# Side-chain recognition between a minibinder and a phage connector protein

A tyrosine projects from a helix of the phage gp6-like head-tail connector protein of Lactobacillaceae, offering a partner both an aromatic ring and hydrogen bonds. The surrounding site mixes aliphatic side chains with arginines, and an 87-residue minibinder meets it with two helices.

Target sequence: MAETQTDLQRLKNSLRVPDSITEDDAQLQNYLDAAKEYLSNTIDDQDRLSTERAKLVMFSIAELLYQNRGNQKVMKDFPYTLRVLINSLKY

Starting binder: SGATPADLAEQRRYKRHLQDLINGHGINRAELRQLQRMREAVGDPDSEEAKYLSARIKFSKELDRAFKEEIREAIETLREMARAMAA

The two are predicted to dock like this:
């Protein structure tokens, strides 16, 4: 049932990581947690963080962290479309 | 007039934000169209490439909806600001 799909499962689907391959699950969860912490520190209005829009931004950040997992500077150079959506959470 | 310098600065910031949303939406739609063309080129719907592209398209459509909602909200906010400044 789609109702029980976790955030981790949603992230794995978008990254071509089969549900049955669990070797990176802890690291992928760490990326989700890092994305959530980044937004919590960046966005003043914590009610905005509960929105579906914020969840989509969280997934986009986590995907970027995974795809660039050897690059320490990825958080300083987000793609334009992601920067626009992050900024929208500040309004 | 009922507009302070702070009110005008906030309006300018929101207008810039709306322009950024429109630009970001256009970029995302171009990416979605590219994904859809790639998906159409895959002949086997059960292949791993078809499954991957379908997941990417689904996520890109969710982002498209988010941009649309943000644009709608920003336009309404700018309308409210204009009404408040006219009062």
């Amino acid at each position: 049932m789609a109702e029980t799909q976790t955030d981790l499962q949603r992230l794995k689907n978008s990254l071509r990581v089969p549900d049955s391959i669990t070797e990176d699950d802890a690291q992928l969860q760490n990326y989700l947690d890092a994305a959530k912490e980044y937004l919590s520190n960046t966005i003043d209005d914590q009610d905005r963080l509960s929105t579906e829009r914020a969840k989509l931004v969280m997934f986009s950040i986590a995907e970027l962290l995974y795809q660039n997992r050897g690059n320490q500077k990825v958080m300083k150079d987000f793609p334009y479309t992601l920067r626009v959506l992050i900024n929208s959470l500040k309004y | 007039s009922g507009a302070t310098p702070a009110d005008l600065a906030e309006q300018r910031r929101y207008k810039r934000h709306l322009q950024d949303l429109i630009n970001g939406h256009g970029i995302n739609r171009a990416e979605l169209r590219q994904l859809q063309r790639m998906r159409e080129a895959v002949g086997d719907p059960d292949s791993e490439e078809a499954k991957y592209l379908s997941a990417r398209i689904k996520f890109s459509k969710e982002l498209d909806r988010a941009f649309k909602e943000e644009i709608r909200e920003a336009i309404e906010t700018l309308r409210e600001m204009a009404r408040a400044m006219a009062a």

Every structure and change in binding described here is computed, not measured. Each trial modifies the best design so far, called the incumbent, and is judged against it. Substitutions are always in the binder.

## Trial 1: R56→N

R56→N is predicted to be harmless, and the starting design remains the incumbent. On the second helix, arginine forms a salt bridge with target E63, which asparagine hardly reaches. That ion pair appears dispensable.

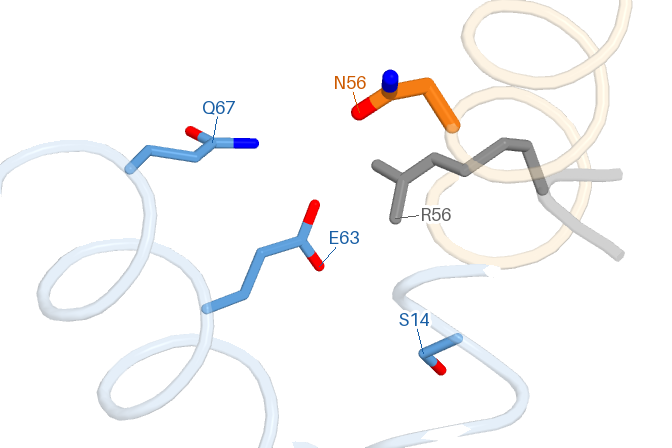
R56→N near target S14, E63 and Q67, with the old side chain gray, the new one orange and target residues blue. These views use one predicted model apiece and draw its polar contacts as dashes; a bond that most other predictions lack is treated as absent in the text.

## Trial 2: R13→K

On the first helix, R13→K is predicted to be neutral and is not adopted. Lysine still lies against target Y91 but lacks arginine's hydrogen bond to it, suggesting that the bond adds little.

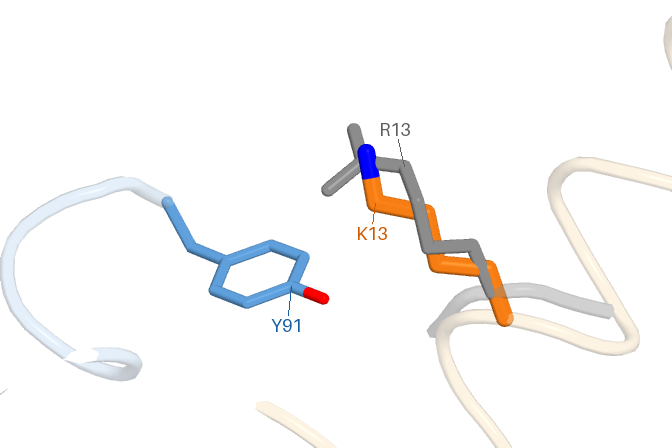
R13→K beside target Y91.

## Trial 3: G24→A

G24→A is predicted to be very helpful and gives a new incumbent. Glycine only grazes target Y80 and T81, whereas alanine nestles against T81 and V84. Its methyl group probably fills a small gap and may also steady the first helix.

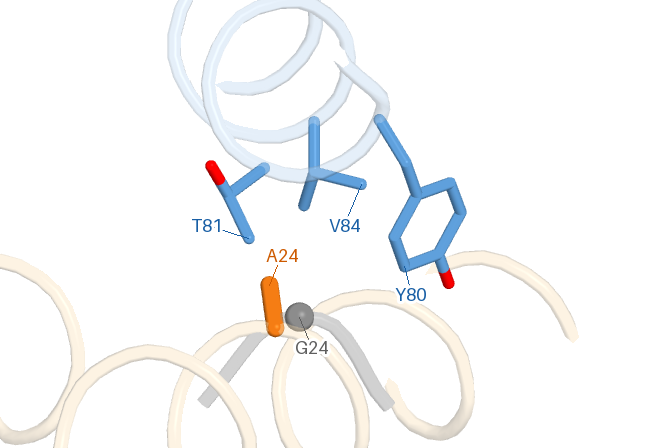
G24→A with target Y80, T81 and V84.

## Trial 4: A66→L and F67→D

Together, A66→L and F67→D are predicted to be very harmful. In the incumbent, A66 skims target R53 and L56, and F67 rests on target L85; the variant cannot be placed reliably. Putting a charge against leucine is a plausible cause, but so is crowding at position 66.

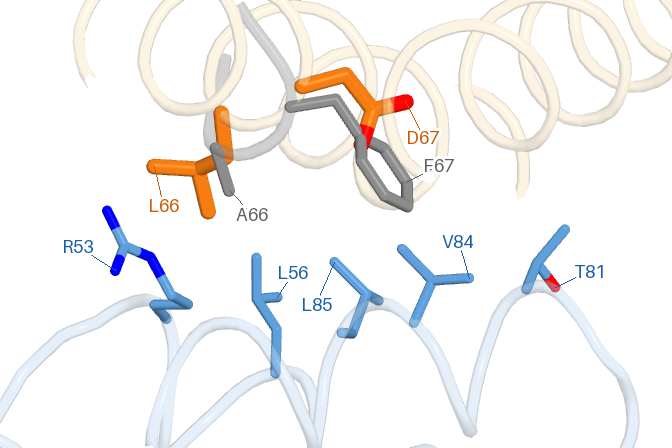
A66→L and F67→D with target R53, L56, T81, V84 and L85.

## Trial 5: D20→L and E49→Q

The pairing of D20→L with E49→Q is predicted to be severely harmful. Leucine forfeits aspartate's hydrogen bonds to target Y80, glutamine loses the salt bridge to target R16, and the binder shifts. Each helix loses a polar attachment, so this trial cannot divide the blame.

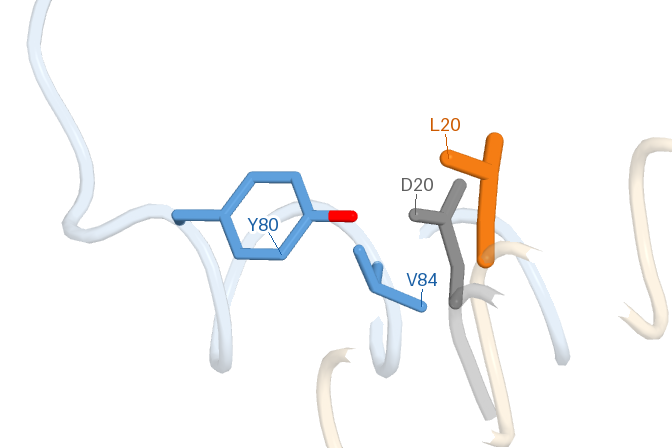
D20→L beside target Y80 and V84.

## Trial 6: E62→N

E62→N is predicted to be harmful. Glutamate pairs with target R10 and leans on target L56, while the shorter, neutral asparagine hydrogen-bonds to target E63. The binder moves and its D20 loses hold of target Y80, which suggests that E62 helps align the whole interface.

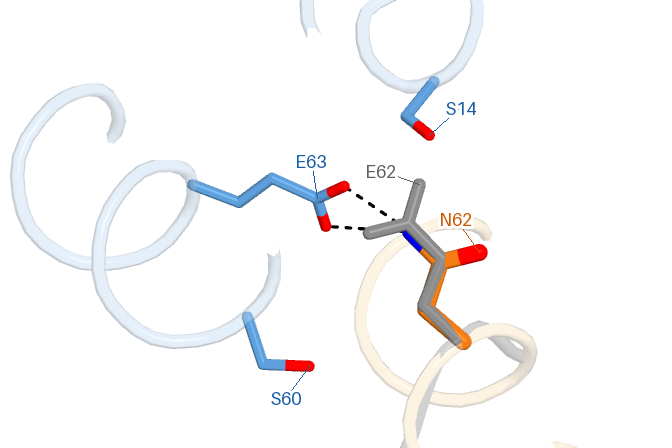
E62→N near target S14, S60 and E63, with the old binder laid onto the new pose.

## Trial 7: F59→L

The prediction for F59→L is harmful. The binder's phenylalanine sits against L56 and F59 of the target, but leucine makes only glancing contact with target L56 and E63. A smaller hydrophobic group apparently cannot cover this patch.

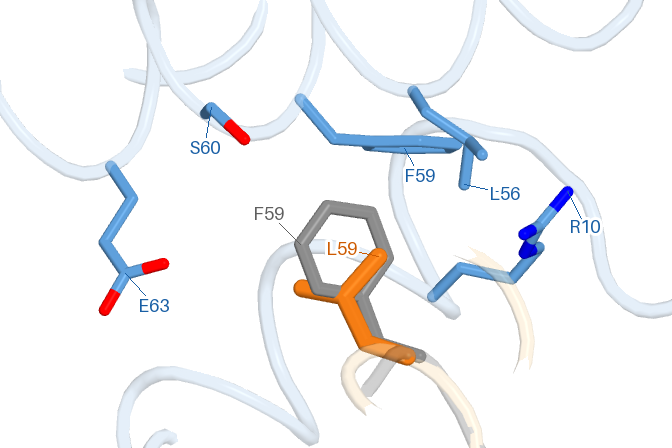
F59→L among target R10, L56, F59, S60 and E63.

## Trial 8: N23→L

N23→L, on the first helix, is predicted to be strongly harmful. Both side chains lie against target Y80, and elsewhere one salt bridge replaces another. These contacts do not explain so large a penalty.

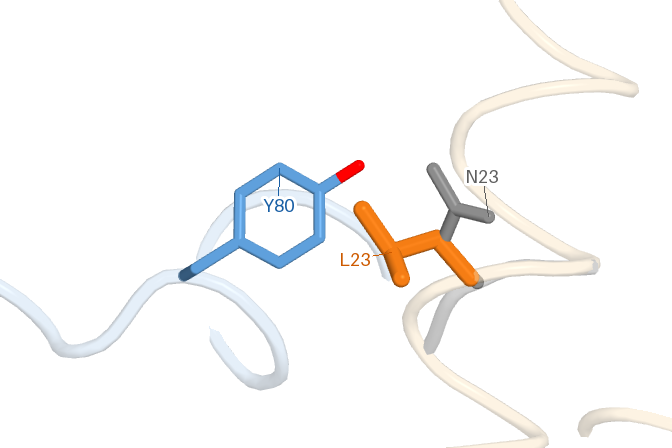
N23→L beside target Y80.

## Trial 9: F59→I

F59→I is predicted to be harmful. Isoleucine gives up the ring's contacts with target L56 and F59 and merely brushes target S14. With two aliphatic replacements falling short, the reach and flat face of phenylalanine seem to matter.

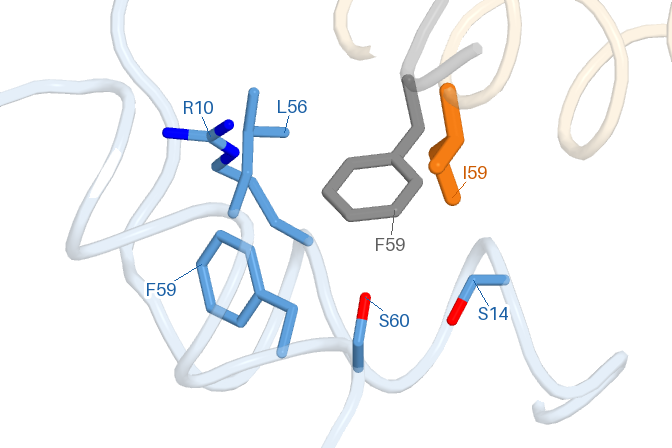
F59→I among target R10, S14, L56, F59 and S60.

## Trial 10: I27→T

A harmful effect is predicted for I27→T. Isoleucine spans target Y80 and T81, whereas the smaller, more polar threonine retains only T81. The likely cost is lost nonpolar contact with the tyrosine.

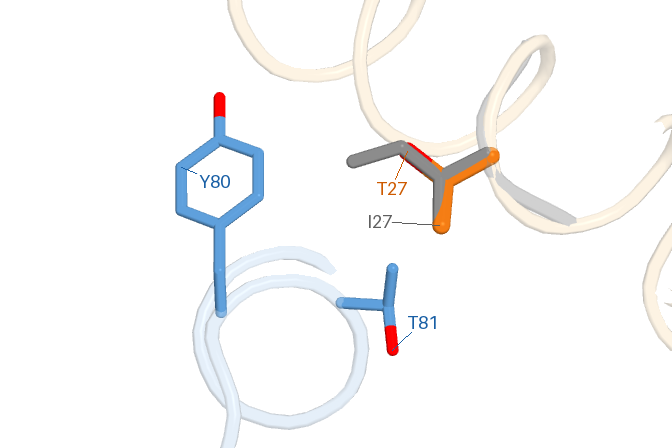
I27→T with target Y80 and T81.

## Trial 11: A24→S and L63→V

In combination, A24→S and L63→V are predicted to be harmful. Serine keeps alanine's contacts with target T81 and V84 but brings a hydroxyl to a largely nonpolar spot. Valine scarcely reaches target L56, where leucine sits snugly. Either change could be responsible.

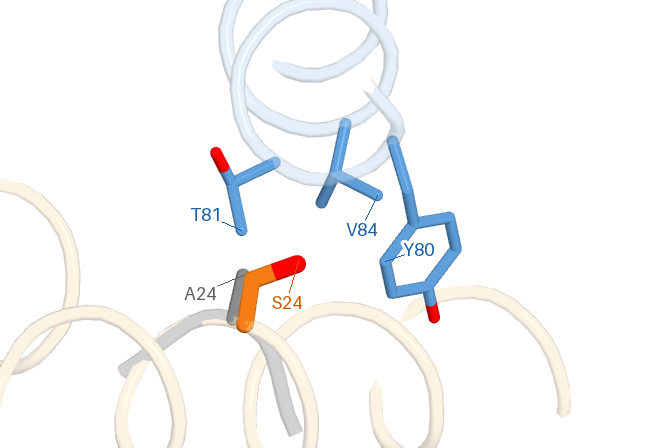
A24→S with target Y80, T81 and V84.

## Trial 12: N23→F

N23→F is predicted to be very harmful. Phenylalanine meets target Y80 as asparagine does, while binder L63 loses contact with target L56. Since leucine also fares badly at position 23, a small polar group may suit this spot better than hydrophobic bulk.

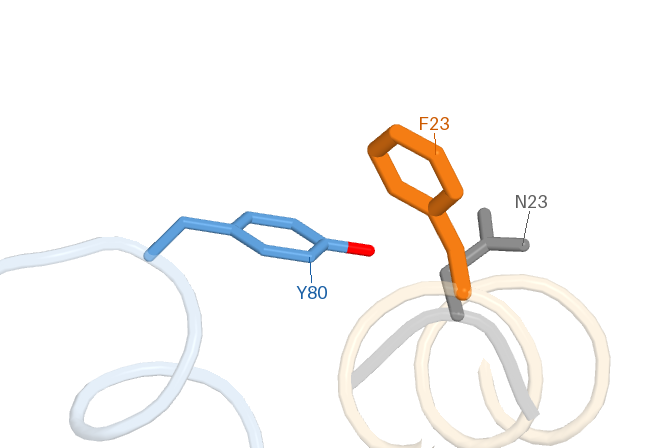
N23→F beside target Y80.

## Trial 13: E40→K and E70→T

E40→K and E70→T are jointly predicted to be helpful, and both enter the incumbent. Position 40 has no lasting target contact in either form. At position 70, a hydrogen bond replaces the salt bridge to target R53, which now pairs with binder E73. The benefit could come from this rearrangement or from the binder's more positive overall charge.

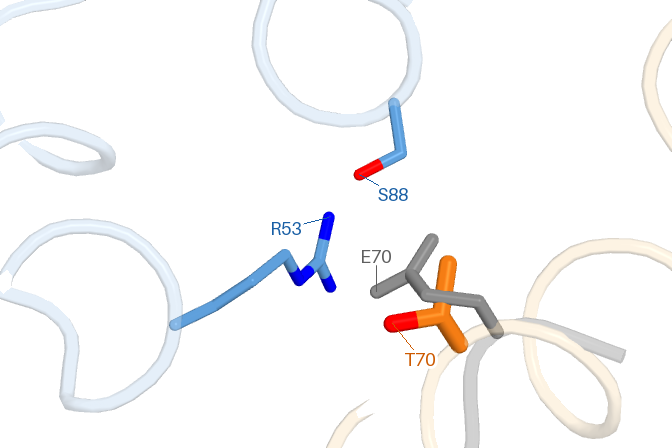
E70→T with target R53 and S88.

## Trial 14: R56→E

The charge reversal R56→E is predicted to be severely harmful. Arginine contacts target S14 and E63; glutamate instead pairs with target R48 as the binder shifts and sheds several contacts. Because neutral asparagine is tolerated here, repulsion from E63 is a likelier cause than the lost salt bridge.

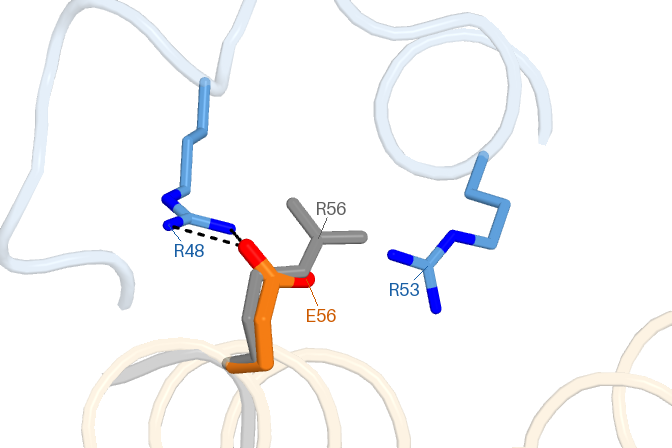
R56→E near target R48 and R53, with the old binder laid onto the new pose.

## Trial 15: L21→A

L21→A is predicted to be helpful and is carried forward. Alanine retains little of leucine's contact with target V84, but binder N23 gains a hydrogen bond to target Y80 and binder F67 reaches target T81. Removing bulk may let the helices settle more favorably.

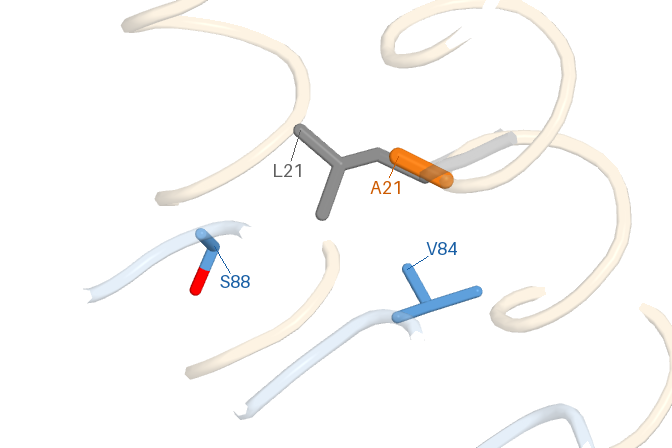
L21→A with target V84 and S88.

## Trial 16: A24→M and I27→A

A24→M together with I27→A is predicted to be strongly harmful. Methionine adds target Y80 to the contacts at position 24, but position 27 lets go of target Y80 and T81, and binder N23 also parts from the tyrosine. Crowding, the missing isoleucine or both could account for this.

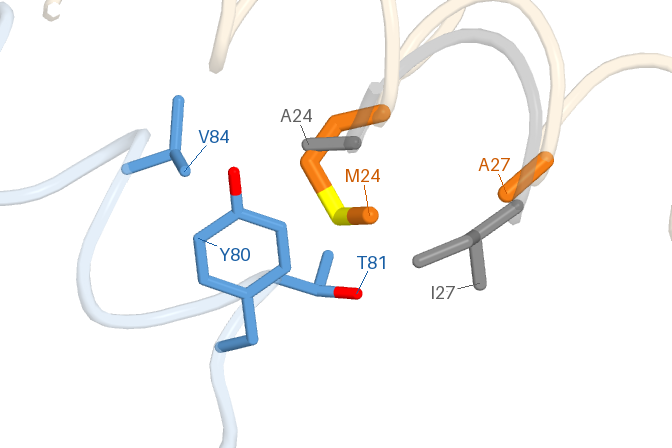
A24→M and I27→A with target Y80, T81 and V84.

## Trial 17: T70→I

T70→I is predicted to be harmless, and the incumbent keeps threonine. Both residues touch target S88. Isoleucine also meets target R53, but losses elsewhere, including the salt bridge from binder E73 to target R48, may cancel that gain.

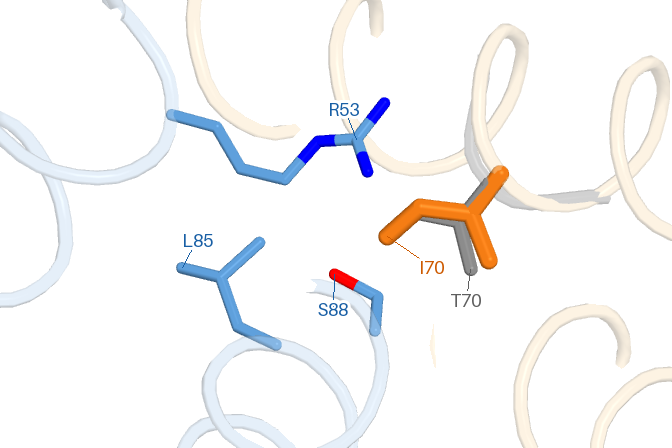
T70→I with target R53, L85 and S88.

## Trial 18: D20→L

On its own, D20→L is predicted to be very harmful. Aspartate lies against target Y80 and V84 and hydrogen-bonds to the tyrosine, in part through backbone. With leucine, no dependable binding arrangement emerges, probably because its side chain cannot supply those bonds. This substitution alone could explain trial 5, leaving the cost of E49→Q unknown.

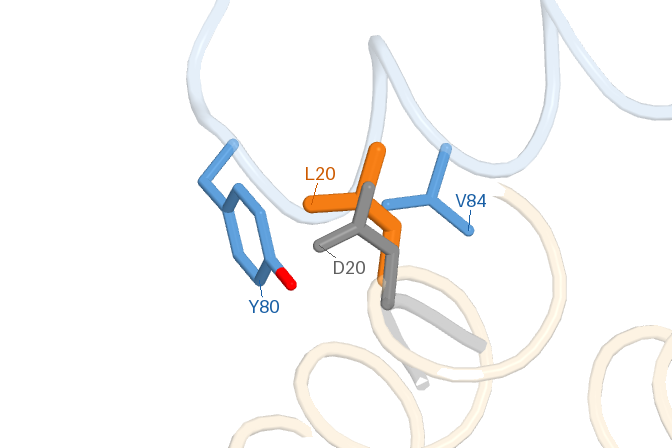
D20→L near target Y80 and V84, with the variant laid onto the earlier design's pose.

## The design with L21→A, G24→A, E40→K and E70→T

The best design overall is the variant from trial 15. Its interface is modelled with confidence, and it is predicted to bind far better than the start.

Final binder: SGATPADLAEQRRYKRHLQDAINAHGINRAELRQLQRMRKAVGDPDSEEAKYLSARIKFSKELDRAFKETIREAIETLREMARAMAA

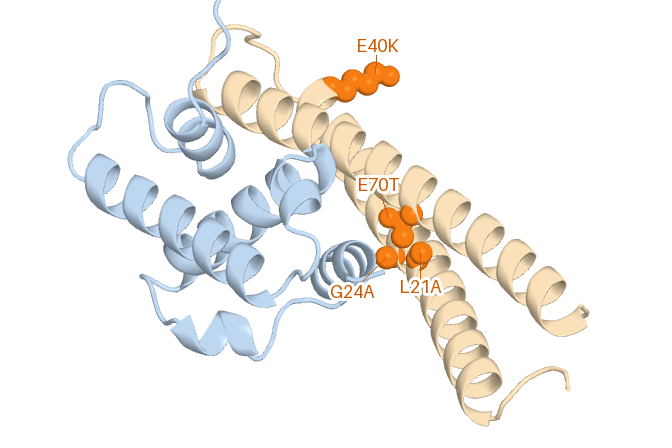
The whole final complex, with the target pale blue, the binder pale orange and side chains that differ from the start as orange spheres.

## What this target wants

The predictions favor a close fit around target Y80, T81 and V84. The binder's first helix provides it with hydrogen-bonding D20 and N23, small alanines at 21 and 24, and nonpolar I27. On the second helix, they favor aromatic F59 against target L56 and F59, and acidic E62 opposite target R10. Hydrophobic L63 and F67, and the K40 and T70 pair, are supported only by combined substitutions.

Positions 13, 56 and 70 tolerate some variation. The changes to avoid are leucine at 20, hydrophobic bulk at 23, a smaller side chain at 27, negative charge at 56, aliphatic replacements at 59 and a short neutral residue at 62.